A nanobody against an AFG1-like ATPase from Paraburkholderia

Our target was this AFG1-like ATPase: MIHFDGARDYRFGGEQAQMPHFFAPLDAATREALLRIFVRYEGSETLDPVTVSAAGRPFVARAAGAALLWADFENLCVASRSHLDYLDLAEQWHGLILDNVRNEWLSTSHTLQRLIWLVDIFYDRKRALFIASDEPIETALSGLQGAHDLSRTLSRLADMQSRAYRNTLDGTREVSADTPADALDDPA

We began with this nanobody: QVQLQESGGGLVMTGGSLRLSCAVSGRTDSVKIMAWFRQAPGKEREFVSGMKWKNGITYSADSVKDRFTISRDKTKNTVYLQMNSLKPEDTAVYYCAARGGVYLGSFGDLDAYDYWGQGTQVTVSS

The site combined target loops around Ala66 and His94 with helical residues such as Tyr41 and Gln92. The nanobody reached it mainly through its CDR2 and CDR3 loops. I'll number each chain sequentially, without an antibody scheme, and every substitution is in the nanobody. All structures and binding outcomes here were computed, and none came from an assay. Each variant was built on the best design so far, the baseline.

We started with Arg99Ile/Leu104Phe in CDR3, where Arg99 grazed target Ala66 and Leu104 rested against target Tyr41 and His94. Owing to this pair, the modelled complex weakened greatly. No reliable binding geometry emerged, so the contacts could not tell us why.

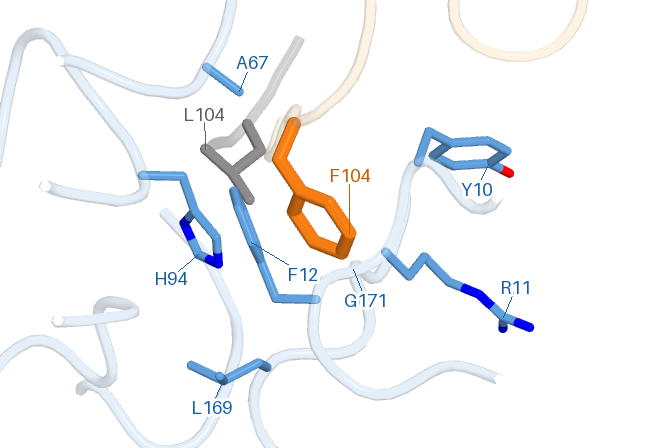
Leu104Phe is shown with the old side chain gray, the new one orange, and target residues including His94 and Leu169 blue. Dashes in these pictures mark polar contacts in a single prediction; the description keeps to bonds found in a majority of the models.

In Lys32Tyr/Val102Thr, the original lysine formed a salt bridge with target Glu91, and the valine touched target His94. The pair seemed inconsequential for predicted binding and was left behind. Thr102 still touched His94, while Tyr32 hydrogen-bonded to the target backbone at Ala66 and Gln92, perhaps offsetting the lost salt bridge.

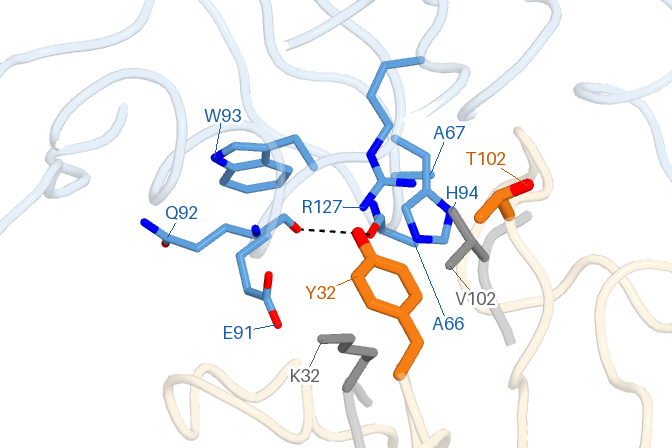
Lys32Tyr/Val102Thr is shown with target Ala66, Glu91, Gln92 and His94.

Phe107Trp enlarged a CDR3 ring lying against target Thr46, Gly65 and Ala66. In silico, affinity hardly changed, and the baseline stood. The nanobody shifted, and tryptophan covered Gly65 and Ala66 but not Thr46, so its extra surface apparently added little.

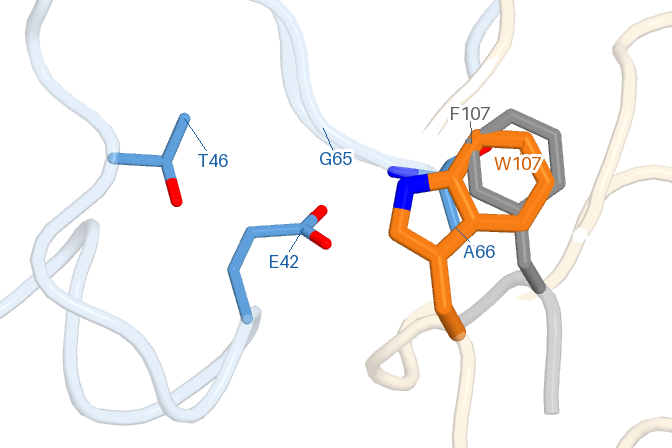
Phe107Trp is shown with target Thr46, Gly65 and Ala66.

Next came Asp29Phe/Tyr103Thr. Asp29 in CDR1 had no steady partner, while Tyr103 in CDR3 leaned on target Thr172 and Arg173. This variant was predicted to bind more avidly, and it became the baseline. The nanobody settled differently: Phe29 met target Ala177, Thr103 touched target Arg173, and the backbone of binder Ala112 gained a hydrogen bond to that arginine. Either substitution could have been responsible.

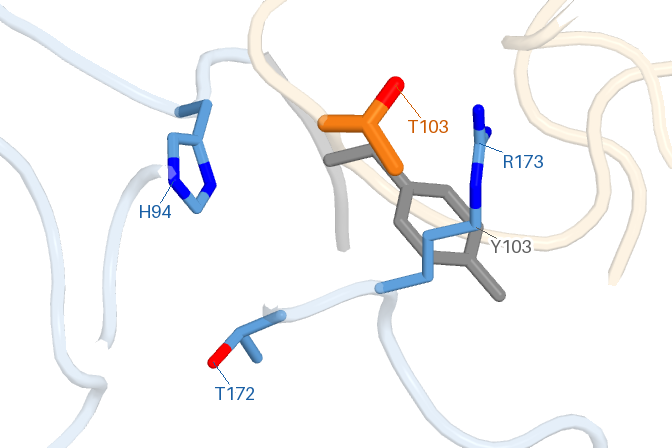
Tyr103Thr is shown with target His94, Thr172 and Arg173.

Gly105Trp/Ala112Asp changed that hydrogen-bonding alanine and a CDR3 glycine that brushed target Tyr41, Ala66 and Ala67. There was reason to expect much weaker binding. No dependable complex was found. Tryptophan may have lacked room at the glycine's position, though the aspartate could also have mattered.

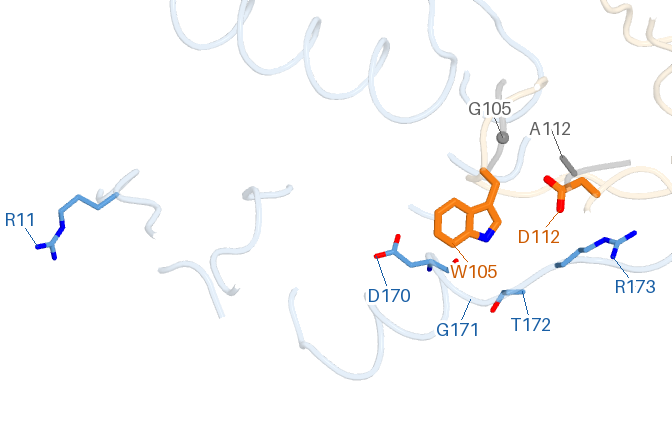
Gly105Trp/Ala112Asp is shown with target Asp170, Thr172 and Arg173.

In Thr103Phe/Phe107Trp, the outgoing threonine touched target Arg173, and the outgoing phenylalanine covered target Gly65 and Ala66. With these substitutions, the predicted complex weakened. Both new rings kept those partners, but binder Ala112 lost its hydrogen bond, and binder Leu104 traded target Leu169 for Leu68. Added bulk may have disturbed how CDR3 sat.

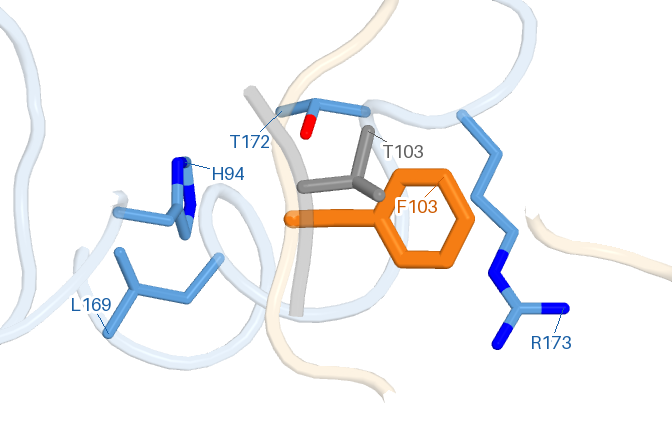
Thr103Phe is shown with target His94, Leu169 and Arg173.

Thr103Tyr alone restored the original residue where threonine met target Arg173. Placed in the baseline, it appeared unfavorable to computed binding. Tyrosine only skimmed target Ala67 and His94, while binder Leu104 lost target Leu169 and the Ala112 hydrogen bond disappeared. This suggested that threonine had contributed to the earlier gain, perhaps by letting its neighbors settle.

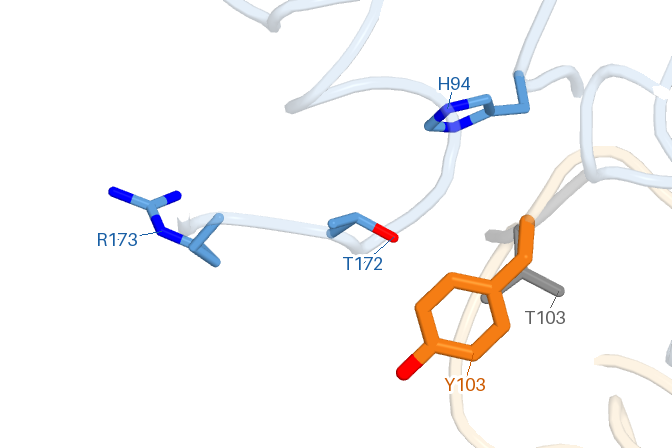
Thr103Tyr is shown with target His94, Thr172 and Arg173.

Ser106Gly removed a CDR3 side chain beside target Glu42. By the calculations, affinity stayed about level, so serine remained. Glycine made a backbone-to-backbone hydrogen bond with target Tyr41, which requires no side chain. Elsewhere, binder Tyr59 gained a hydrogen bond to target Ser44 and binder Asn55 lost one to target Gln92, possibly an even exchange.

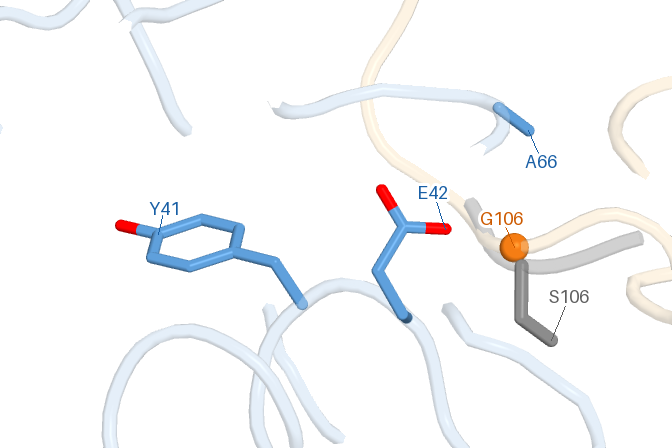
Ser106Gly is shown with target Tyr41, Glu42 and Ala66.

Then came Arg27Asn/Tyr115Arg. Arg27 in CDR1 touched target Ala177 and formed a salt bridge with target Asp178, whereas Tyr115 in CDR3 had no lasting contact. The variant was expected to bind less avidly than the baseline. Neither new residue engaged the target steadily, and the links to target Leu169 from Leu104 and to target Arg173 from Ala112 were lost. Removing the charge pair was a plausible cause, though it was not tested alone.

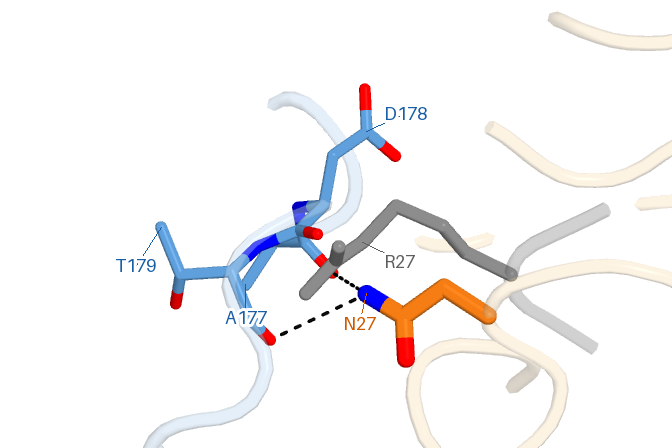
Arg27Asn is shown with target Ala177, Asp178 and Thr179.

In Lys52Thr/Leu104Phe, the CDR2 lysine had hydrogen-bonded to the target backbone at Ala66 and Gln92 and lain against Trp93. The leucine had touched target Tyr41, His94 and Leu169. The modelling gave reason to expect weaker binding. Phe104 added target Leu68 and Ala128 to those partners, but Thr52 scarcely reached target Gly65, and contacts with target Arg173 fell away. Threonine was probably too short to replace lysine's hydrogen bonds.

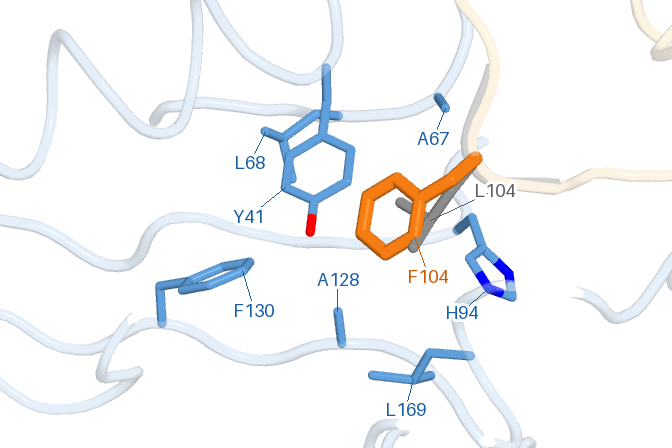
Leu104Phe is shown with target Tyr41, Leu68, His94, Ala128 and Leu169.

Tyr59Arg/Arg99Lys replaced a CDR2 ring resting on target Glu45 and Thr46, and the arginine grazing target Ala66. The modelled complex held about as well as before, and the baseline stayed. The nanobody moved and lost contacts with target Arg173. Arg59 only brushed target Glu42 and Ser44, and Lys99 found no steady partner. The contacts did not explain why this cost so little.

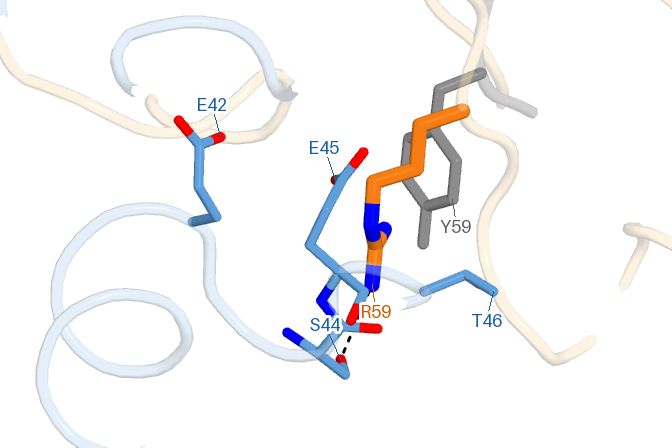
Tyr59Arg is shown with target Glu42, Ser44, Glu45 and Thr46.

Thr103Asp/Ala112Tyr changed two residues that both contacted target Arg173. The pair seemed highly unfavorable to predicted binding. You might have imagined aspartate pairing with that arginine, but no trustworthy arrangement emerged, and the cause remained open.

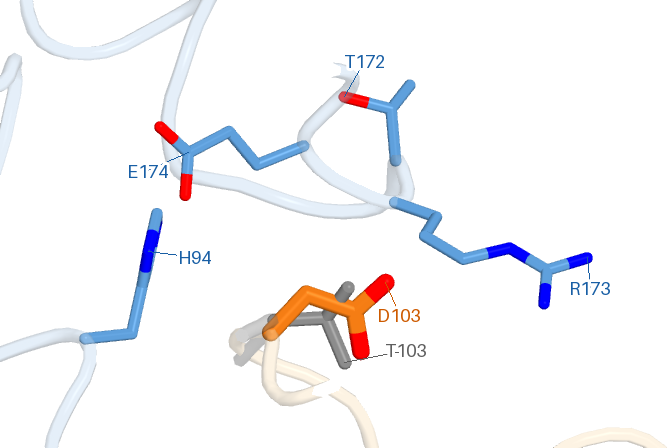
Thr103Asp is shown with target Thr172, Arg173 and Glu174.

Lys52Arg exchanged the lysine that touched target Trp93 and bonded to the target backbone at Ala66 and Gln92. In silico, it raised affinity, and this variant became the baseline. Arginine kept those interactions and added a hydrogen bond to the backbone of target Gly65. As the nanobody shifted, its Val102 reached target Arg127, although its Asn55 and Ala112 lost their hydrogen bonds. Arginine's broad guanidinium group can donate to several carbonyls at once, which probably suited this exposed backbone.

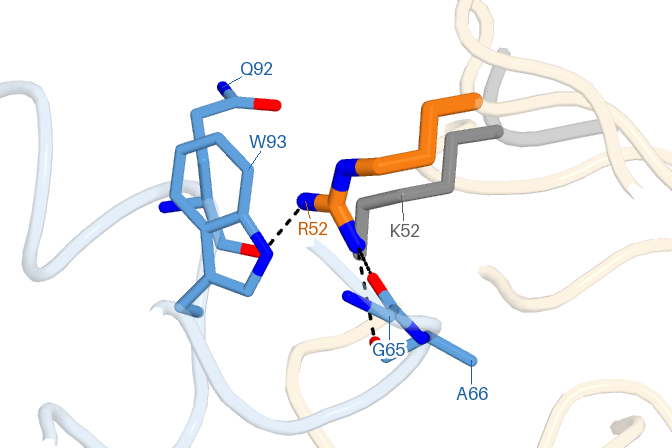
Lys52Arg is shown with target Gly65, Ala66, Gln92 and Trp93.

In Lys54Arg/Thr103Tyr, the CDR2 lysine formed a salt bridge with target Asp88 and touched Gln92, while the threonine now only skimmed target Ala67, His94 and Thr172. The variant was predicted to bind about as well as the baseline and was not kept. In a shifted complex, Arg54 retained both partners and added hydrogen bonds to target Ser53 and the Leu184 backbone. Tyr103 lay against target Arg173 and Glu174. A gain at one position may have masked a loss at the other.

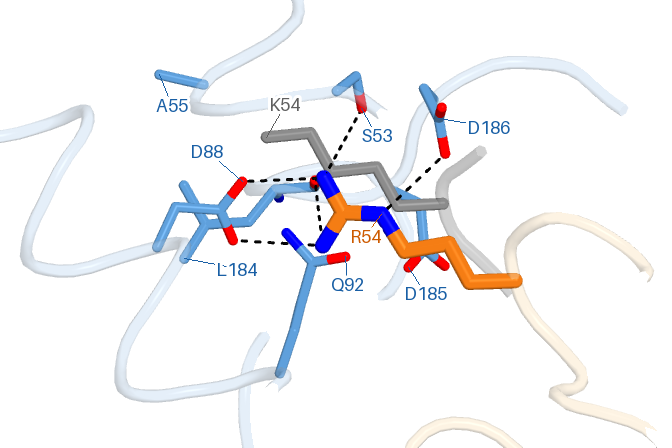
Lys54Arg is shown with target Ser53, Asp88, Gln92 and Leu184.

Ser106Val/Asp114Tyr altered CDR3, where the serine shared a backbone hydrogen bond with target Tyr41 and touched Glu42, and the aspartate met target Ser176. There were grounds to expect far weaker binding. The nanobody could not be placed with confidence. Branched valine may have strained the loop, but the tyrosine could equally have been responsible.

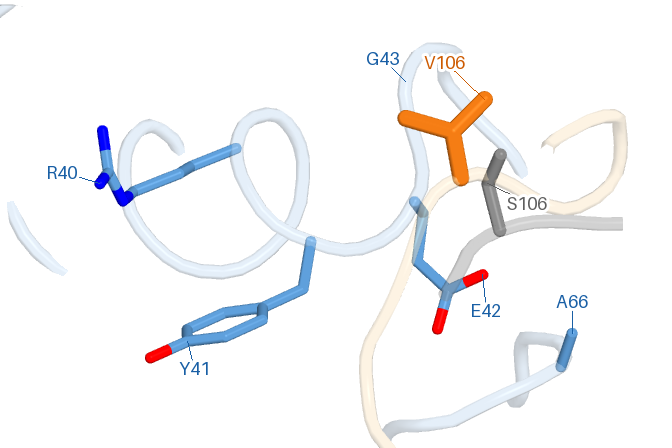
Ser106Val is laid onto the earlier design's pose, with target Tyr41, Glu42 and Ala66.

Thr103Leu replaced the threonine lightly touching target Ala67, His94 and Thr172. Owing to this substitution, the computed complex weakened. Leucine reached target Arg173 and the nanobody shifted, suggesting that the larger side chain gained a contact at the expense of the overall fit.

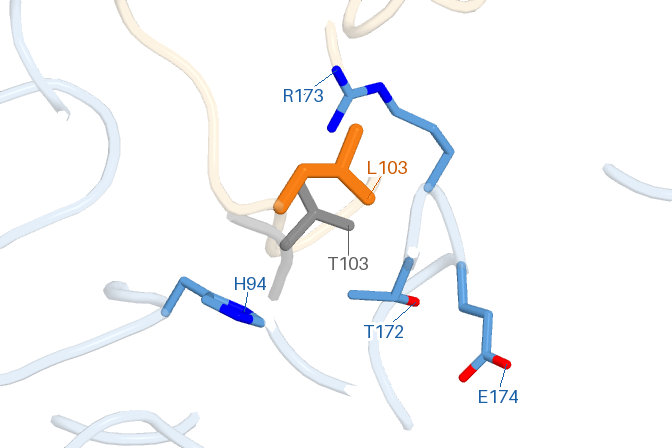
Thr103Leu is shown with target His94, Thr172 and Arg173.

The best design overall therefore carried Asp29Phe/Lys52Arg/Tyr103Thr. It had a confidently modelled interface and was predicted to bind far better than the starting nanobody.

Here is its sequence: QVQLQESGGGLVMTGGSLRLSCAVSGRTFSVKIMAWFRQAPGKEREFVSGMRWKNGITYSADSVKDRFTISRDKTKNTVYLQMNSLKPEDTAVYYCAARGGVTLGSFGDLDAYDYWGQGTQVTVSS

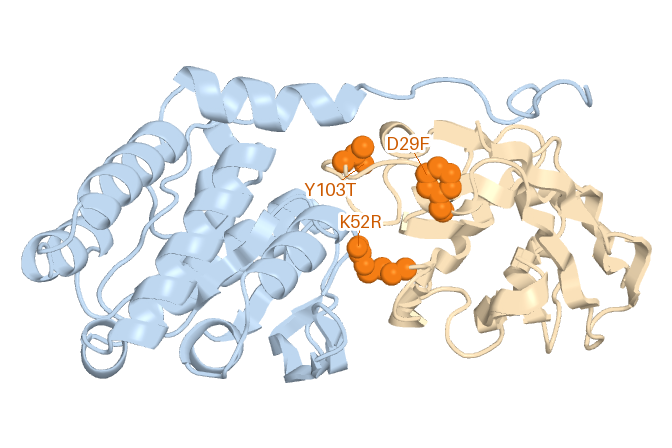
The whole final complex is shown with the target pale blue, the nanobody pale orange, and the substituted side chains as orange spheres.

So what did this target want from a binder? The predictions favored a long hydrogen-bond donor at binder position 52, best of all arginine, facing the target backbone at Gly65, Ala66 and Gln92, with a positive residue at 54 beside target Asp88. In CDR3, Val102 and Leu104 supplied nonpolar packing around target His94, Phe107 covered target Gly65 and Ala66, and a small residue at 106 bonded to the backbone of target Tyr41.

At binder position 103, the predictions preferred threonine to leucine or tyrosine, although tyrosine was tolerated alongside Arg52 and Arg54. They also argued against shortening residue 52, removing the charge at 27, or enlarging 104, 105, 106, 112 or 114, but those warnings all came from paired substitutions, so no single position could take the blame.